Biochemist: The target is a Tyr recombinase domain-containing protein from Halobacteria, possibly just one domain of it: MRLKDYDNDDGKRVWLSDDELTRLIEQAETPHQRLAFLLAGRVGLRRSEIIKVCPQDLVDGPTGDHIRVWESYAKRDKYREPPVPKEVVTIAETLAYQQDDDEPLLDVAGSTVYRWVRRAADALEEETGDRGWQYLDVHDLRRTWGTYLLEQGVIPSVVMSFGGWEDWDTFRKHYLGEFSPEAIRRERGKVDFLEGGDEEAEVVHPGTLTPTVSQHSVN

The starting design is a 93-residue minibinder: MKFDLSDLPEDMRDDVRLASTIANLLAPSVGKESAEEFVKEFVEHLRSIDSDEEFDKFSEKFNELEDEVMDEIDDEESRIDGFERLKEFLEEN

Predicted starting complex, target first:
Amino acid sequence: MRLKDYDNDDGKRVWLSDDELTRLIEQAETPHQRLAFLLAGRVGLRRSEIIKVCPQDLVDGPTGDHIRVWESYAKRDKYREPPVPKEVVTIAETLAYQQDDDEPLLDVAGSTVYRWVRRAADALEEETGDRGWQYLDVHDLRRTWGTYLLEQGVIPSVVMSFGGWEDWDTFRKHYLGEFSPEAIRRERGKVDFLEGGDEEAEVVHPGTLTPTVSQHSVN
Amino acid sequence: MKFDLSDLPEDMRDDVRLASTIANLLAPSVGKESAEEFVKEFVEHLRSIDSDEEFDKFSEKFNELEDEVMDEIDDEESRIDGFERLKEFLEEN
């Protein structure tokens, strides 16, 4: 888990590791809770969008399984089609068995999703002894998702399209930190004529395993 | 700021927790006093709501706005803008 202050004592930005996110999802007590955690942490939906997803929004298209996120689900968002893991489709089909295709899969308030995440995080704090869990909020799951896509080498403009981020400068500040030595080394490895030539790049900090994401604001 | 919320239903208390969380995150840019006043006014507004239907409408709109502001918080300008939107929402509803 990585933490960054919001410039106050009462809040921190949280980034989960993939293992920590998996543990959070496993704390779900119901298929509804599990779907909510997956929609936040594996699809990158906002809390207000999670509670509006209908069975008809899950589509198998030319690019594979995705969710249609309509502009009417969140006032300032553009329409987008983020990809979804197979588990999301499976849970959604199970929950939709007795529902109309135009009714929300999760018939709960957004504050209910907040409470579910807080309960799961409190259980993990007690189990692991890591006080960082007390700072987790639903939006941190979406932040973890966007950061993970960037760490996997997804093109930043594609991550923005999937997440519904319109403003490049805002996205860059949140998700593209200062170029760490590891990020530079990874990008160099993509270019043929730069391969195998840089064994002496030890002037930069080695061993930065996952800090190349927006943990540090560039500006 | 601590509030006695024992008179409020659980769902209203959940919304107060959301309001407190976002106010604390915005406080560095808008001032601790302004943030505390917002939460106080939010609690007073909830206590004035007479029906479940009125609360459900208020809560739905608040949850949407809070989620949007949380997603947009980055720098001092976005924090100030987010807080102004929250205050305007509370005055209009």

Where do they meet?

Structural biologist: On a largely basic surface. The binder's third helix and the following loop face target Arg46, Arg47, Lys52, Arg142 and Lys173, while its first helix lies along target Ser111, Tyr114 and Arg115 and reaches a loop near the target's N-terminus. All structures and binding effects discussed here are computed, not measured.

Biochemist: Each design edits the best binder so far, the parent. What comes of asparagine 24 to tyrosine with aspartate 67 to arginine?

Structural biologist: It comes out far behind in the prediction, with no reliable binding pose. The parent's Asn24 touches target Asn8 and Asp10, and its Asp67 hydrogen-bonds to target Ser48 and the Arg47 backbone. Arginine there may be repelled, though either edit could be responsible.

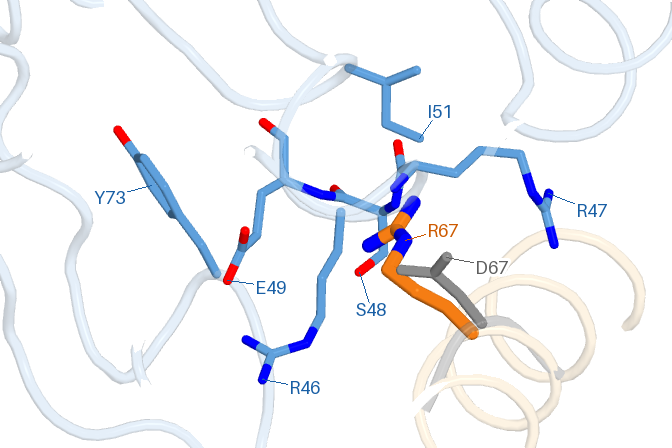
Aspartate 67 to arginine, laid onto the parent's pose near target Arg46, Arg47 and Ser48, with the old side chain gray, the new one orange and target residues blue. Only one of the repeated predictions is pictured each time, with dashes for its possible hydrogen bonds; only those that persist from model to model count as bonds in the text.

Biochemist: And leucine 18 to tryptophan, aspartate 74 to asparagine and arginine 85 to glutamate?

Structural biologist: That ranks worse, and its placement is uncertain. Leu18 fits against target Arg47, Ser111 and Tyr114, where tryptophan may be too bulky. Asp74 rests on target Lys173 and His174. Removing Arg85's like-charge pairing with target Arg76 sounds helpful, but any benefit is hidden.

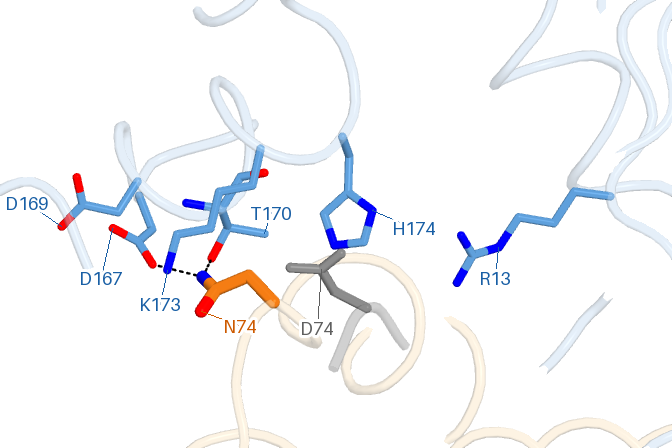
Aspartate 74 to asparagine, with target Thr170, Lys173 and His174.

Biochemist: What about proline 28 to arginine and aspartate 75 to proline?

Structural biologist: The pair ranks far worse, without a dependable pose. Pro28 lies against target Asp7 and Asn8, and Asp75 forms a salt bridge with target Lys173. Proline cannot make that bridge and may also distort the loop.

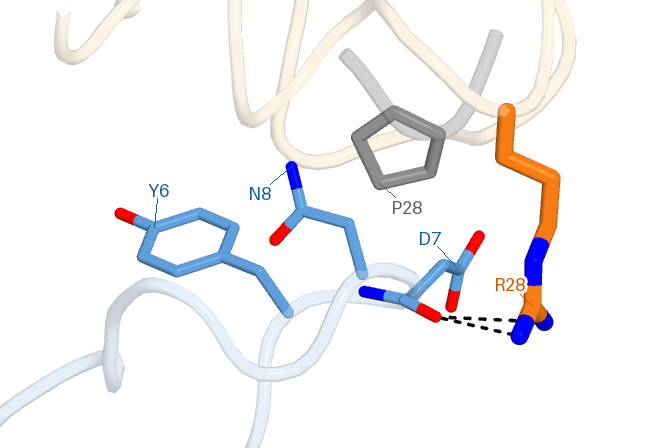
Proline 28 to arginine, with target Tyr6, Asp7 and Asn8.

Biochemist: Suppose we take arginine 17 to histidine, aspartate 67 to threonine and aspartate 74 to valine.

Structural biologist: The prediction puts that far behind, with no convincing complex. Arg17 only grazes target Tyr114, and Asp74 sits by target Lys173. I suspect Asp67 most, since threonine lacks its charge and may not reproduce its hydrogen bonds.

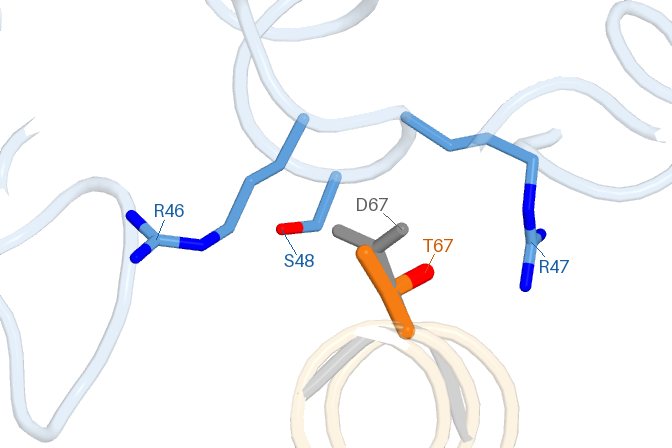
Aspartate 67 to threonine, laid onto the parent's pose beside target Arg46, Arg47 and Ser48.

Biochemist: How about asparagine 63 to threonine with methionine 70 to leucine?

Structural biologist: It comes out about level, so the parent stays. Thr63 trades hydrogen bonds to target Arg47 and Ser111 for packing against Arg47 and Ser48, suggesting those bonds are dispensable. Leu70 touches target His139 as methionine does.

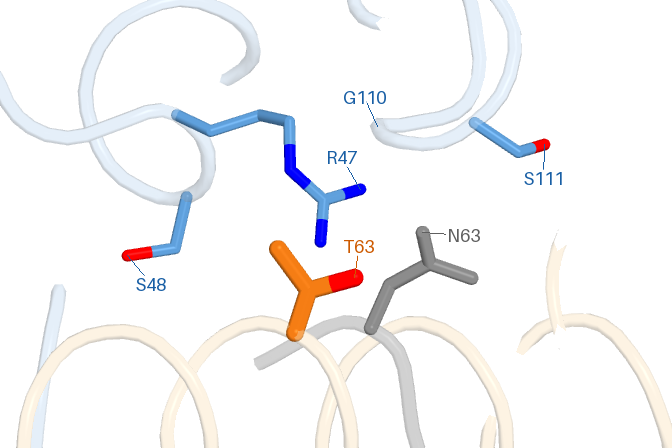
Asparagine 63 to threonine, with target Arg47, Ser48, Gly110 and Ser111.

Biochemist: And glutamate 68 to lysine with aspartate 71 to asparagine?

Structural biologist: This ranks far worse and has no trustworthy pose. Glu68 hydrogen-bonds to the backbone of target Lys75, and Asp71 bridges target Arg46 and Arg142. Both edits remove negative charge facing a positive surface, a likely cost.

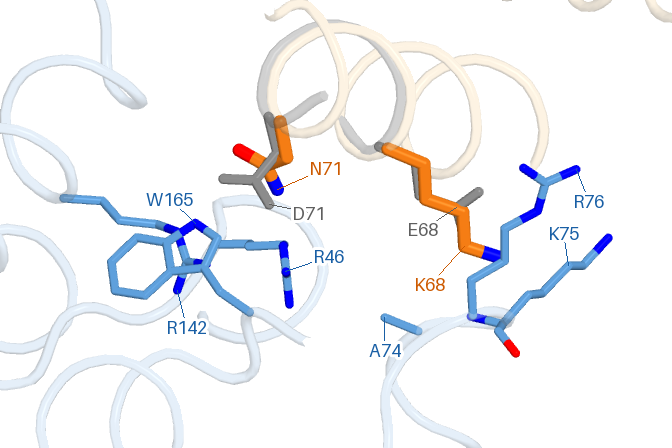
Glutamate 68 to lysine and aspartate 71 to asparagine, laid onto the parent's pose near target Arg46, Lys75 and Arg142.

Biochemist: What happens with leucine 5 to isoleucine, leucine 18 to isoleucine and aspartate 74 to valine?

Structural biologist: It comes out far ahead in the prediction and becomes the parent. Val74 keeps the contacts with target Lys173 and His174 and adds Thr170, so a small nonpolar group may suit that patch. Ile18 keeps leucine's partners, Ile5 makes no lasting contact, and binder Asp11 gains a salt bridge to target Arg115. No single edit can take the credit.

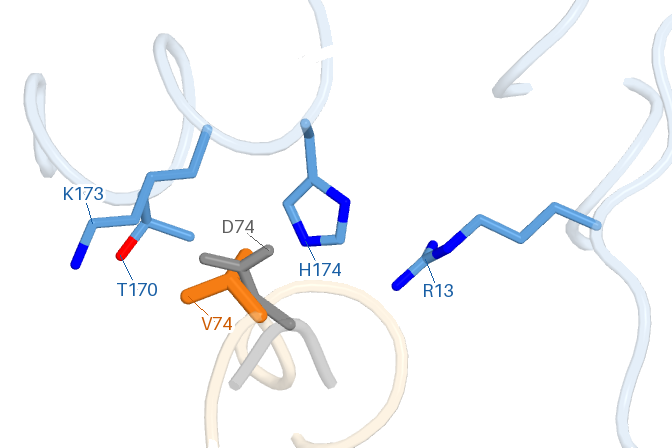
Aspartate 74 to valine, with target Thr170, Lys173 and His174.

Biochemist: From that parent, what about leucine 65 to proline and isoleucine 73 to arginine?

Structural biologist: They rank far worse, leaving the pose unresolved. Leu65 hardly meets the target, but proline probably disrupts the binder's third helix. Ile73 hydrogen-bonds through its backbone to target His174, and arginine would bring positive charge near target Lys173.

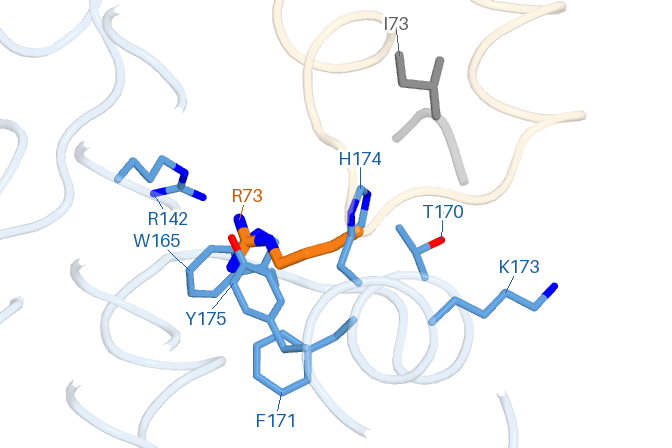
Isoleucine 73 to arginine, laid onto the parent's pose near target Arg142, Lys173 and His174.

Biochemist: And glutamate 64 to lysine, leucine 65 to aspartate and glutamate 72 to leucine?

Structural biologist: That design falls far behind in the prediction, with no settled pose. Lysine would turn Glu64's salt bridge with target Lys52 into repulsion. Leu65 and Glu72 only brush the target, though aspartate at 65 might unsettle the binder's fold.

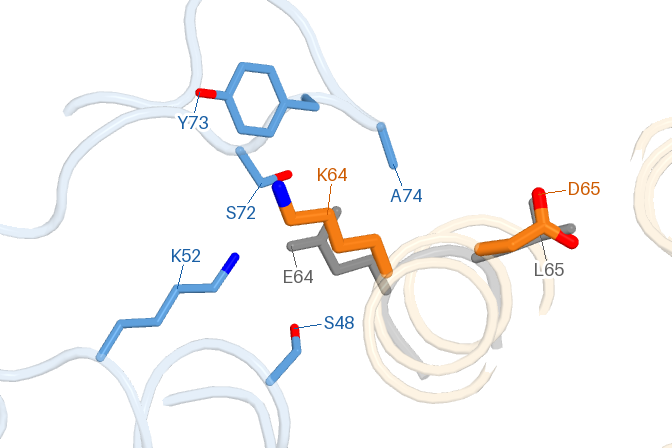
Glutamate 64 to lysine and leucine 65 to aspartate, laid onto the parent's pose near target Ser48, Lys52 and Ala74.

Biochemist: How do lysine 32 to asparagine and glutamate 72 to lysine fare?

Structural biologist: They rank worse, and the contacts don't explain it. Position 32 has no steady partner before or after, and Lys72 skims target Thr170 and His174 just as glutamate does.

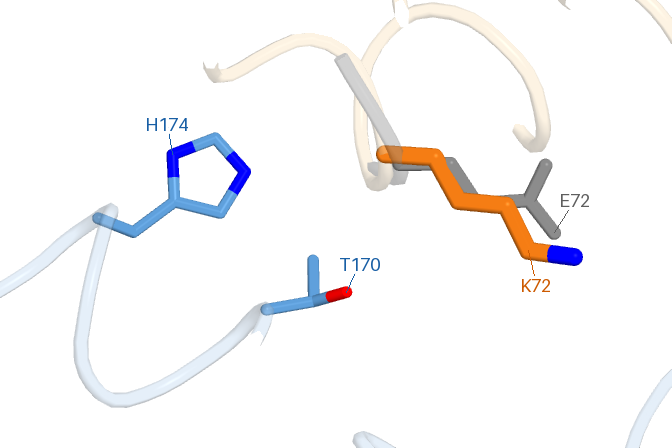
Glutamate 72 to lysine, with target Thr170 and His174.

Biochemist: What about aspartate 67 to tryptophan with glutamate 68 to aspartate?

Structural biologist: The prediction leaves it far behind. Trp67 spreads across target Arg46, Arg47, Val138, His139 and Arg142 but loses the hydrogen bonds to Ser48, while Asp68 still touches target Lys75. Broader packing apparently cannot replace well-placed polar bonds here.

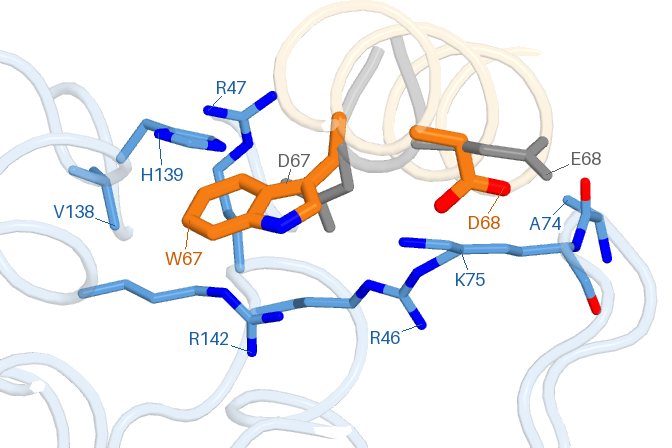
Aspartate 67 to tryptophan and glutamate 68 to aspartate, with target Arg46, Arg47, Lys75, His139 and Arg142.

Biochemist: And glutamate 68 to lysine, glutamate 72 to alanine and arginine 79 to lysine?

Structural biologist: Together they rank far worse. Lys68 gives up the packing on target Lys75, and binder Glu10 loses its bridge to target Arg119. Ala72 remains peripheral, and Lys79 preserves a salt bridge to target Asp7. Lost negative charge is a plausible cause.

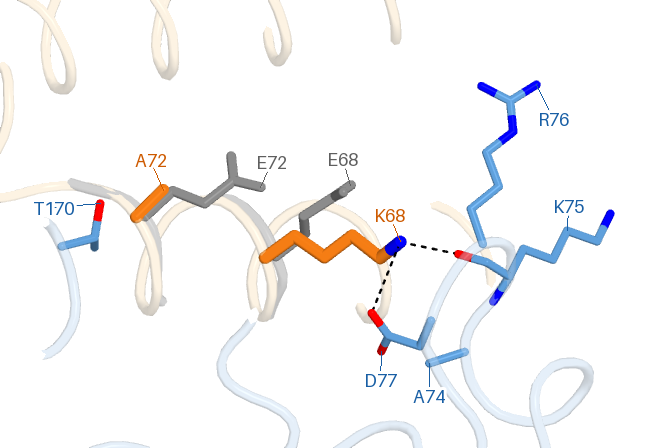
Glutamate 68 to lysine and glutamate 72 to alanine, with target Lys75, Arg76 and Thr170.

Biochemist: Take glutamate 10 to aspartate, aspartate 14 to asparagine and aspartate 67 to tyrosine.

Structural biologist: That comes out far behind in the prediction, with no credible placement. Glu10 bridges target Arg115 and Arg119, Asp14 also bridges Arg115, and Asp67 bonds to target Ser48. Shortening the first, neutralizing the second and enlarging the third could each hurt.

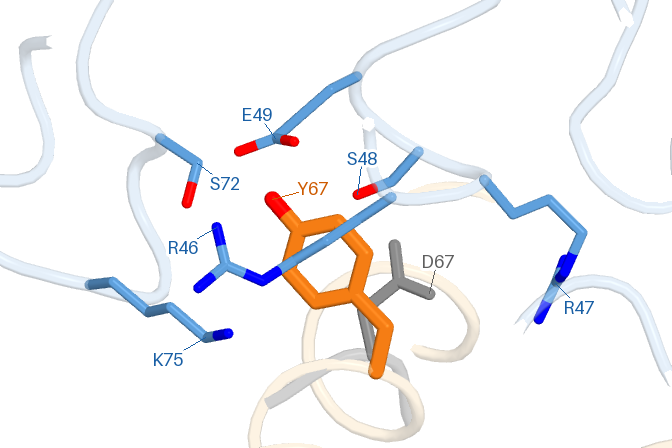
Aspartate 67 to tyrosine, laid onto the parent's pose near target Arg46, Arg47 and Ser48.

Biochemist: What comes of aspartate 11 to glutamine and asparagine 63 to aspartate?

Structural biologist: It ranks better, and both edits carry forward. Asp63 replaces a hydrogen bond to target Arg47 with a salt bridge, and binder Asp67 regains its bond to that residue's backbone. Gln11 gives up the bridge to target Arg115 and makes only light contacts. Asp63 seems the likelier contributor, though neither edit appears alone.

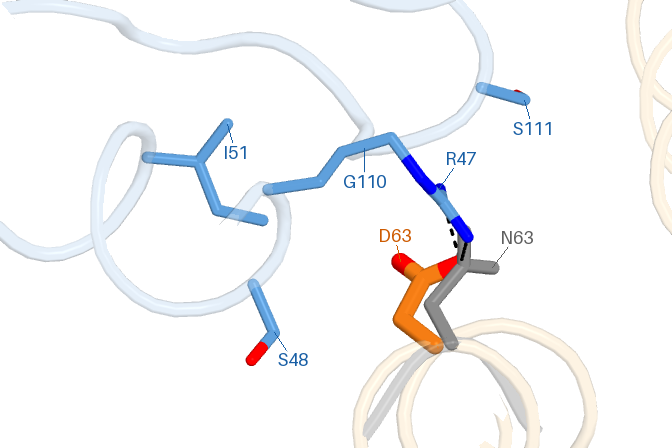
Asparagine 63 to aspartate, with target Arg47, Ser48 and Ser111.

Biochemist: And methionine 70 to asparagine with phenylalanine 83 to methionine?

Structural biologist: This comes out ahead in the prediction and is the new parent. Where Met70 only packs against target His139, Asn70 also hydrogen-bonds to His139 and Arg143, and through its backbone to target Arg13. An amide seems to suit these polar neighbors. Position 83 has no steady target contact either way, but could act through the fold.

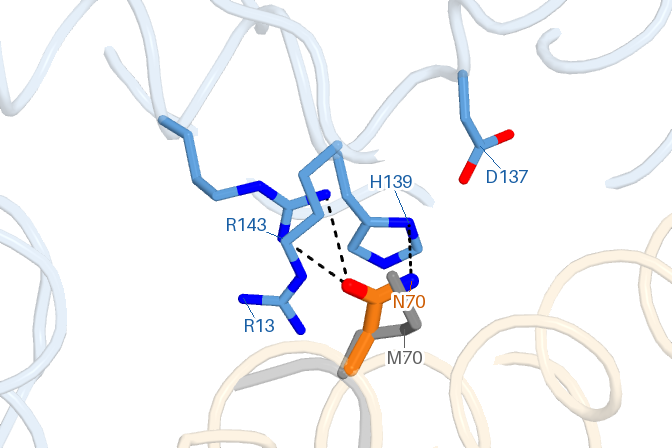
Methionine 70 to asparagine, with target Arg13, His139 and Arg143.

Biochemist: How about glutamate 64 to phenylalanine, glutamate 68 to aspartate and glutamate 72 to tryptophan?

Structural biologist: The trio ranks far worse, with no reliable pose. In this parent Glu64 pairs with target Lys52, Glu72 pairs with target Arg76, and Glu68 rests against that arginine. Aromatic rings can make neither salt bridge.

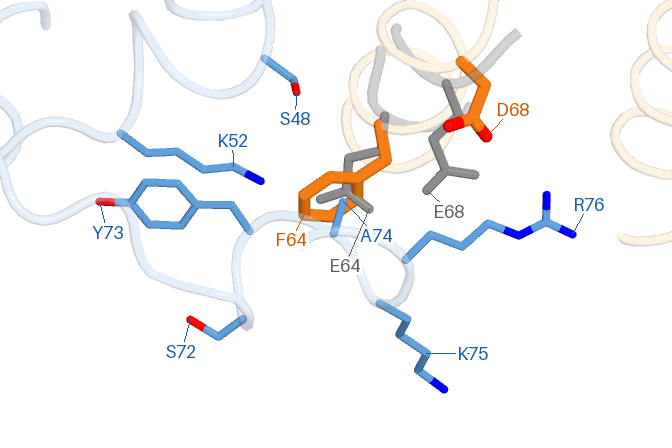
Glutamate 64 to phenylalanine and glutamate 68 to aspartate, laid onto the parent's pose near target Lys52, Lys75 and Arg76.

Biochemist: And glutamate 66 to aspartate with aspartate 67 to tyrosine?

Structural biologist: It lands far behind in the prediction, its placement unclear. A shorter acid at 66 may not reach its salt-bridge partner, target Arg47. Tyrosine would probably break Asp67's hydrogen bonds to target Arg47, Ser48 and His139.

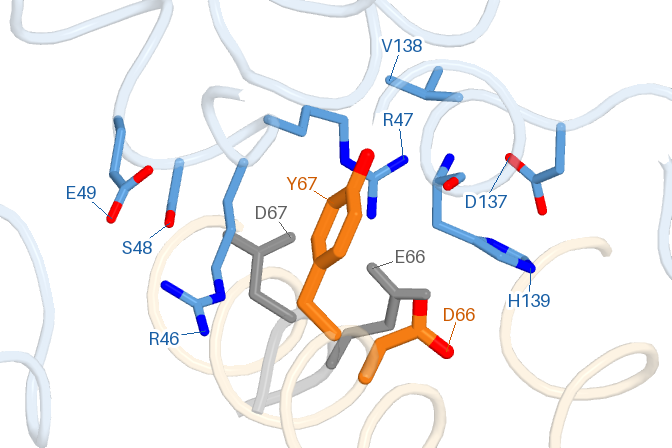
Aspartate 67 to tyrosine and glutamate 66 to aspartate, with target Arg47, Ser48 and His139.

Biochemist: What about arginine 17 to histidine, aspartate 81 to glutamate and glutamate 91 to alanine?

Structural biologist: It ranks about the same, and the parent stands. His17 lies against target Tyr114 as arginine does, and the other two positions make no steady contact. With His17 tolerated and Val74 already in the parent, Thr67 looks the likeliest problem in the earlier design combining all three.

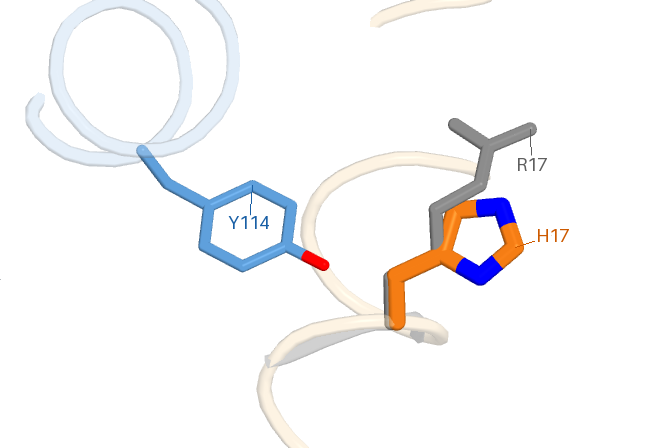
Arginine 17 to histidine, with target Tyr114.

Biochemist: Which design is best overall?

Structural biologist: The one carrying Ile5, Gln11, Ile18, Asp63, Asn70, Val74 and Met83. It ranks far better than the start, with a confidently predicted interface. Its sequence is: MKFDISDLPEQMRDDVRIASTIANLLAPSVGKESAEEFVKEFVEHLRSIDSDEEFDKFSEKFDELEDEVNDEIVDEESRIDGMERLKEFLEEN

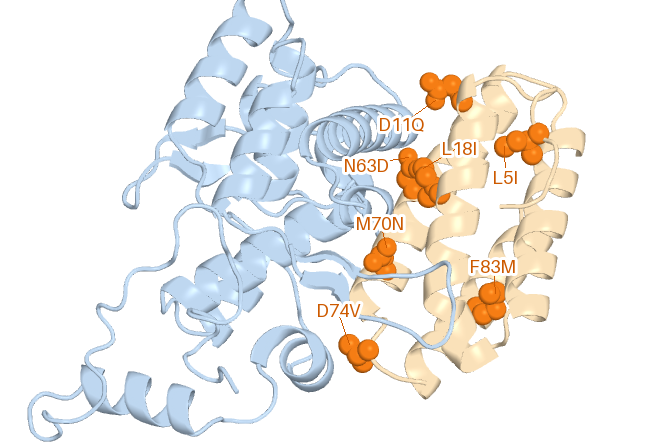
The whole final complex, with the target pale blue, the binder pale orange and side chains that differ from the start as orange spheres.

Biochemist: So what does this target want from a binder?

Structural biologist: The predictions favor an acidic third helix. At its center, Asp67 hydrogen-bonds to target Arg47, Ser48 and His139. Around it, binder Asp63 and Glu66 pair with target Arg47, Glu64 with Lys52, Asp71 with Arg46 and Arg142, and Glu68 and Glu72 face Arg76. On the binder's first helix, Glu10 and Asp14 hold target Arg115.

They also favor a small polar amide at binder position 70, and compact nonpolar side chains at 18 and 74, against target Tyr114 and His174 respectively.

They argue against proline in the third helix and against basic or aromatic replacements for its acids. Above all, they favor keeping Asp67: although it never changes alone, every design that replaces it ranks far worse.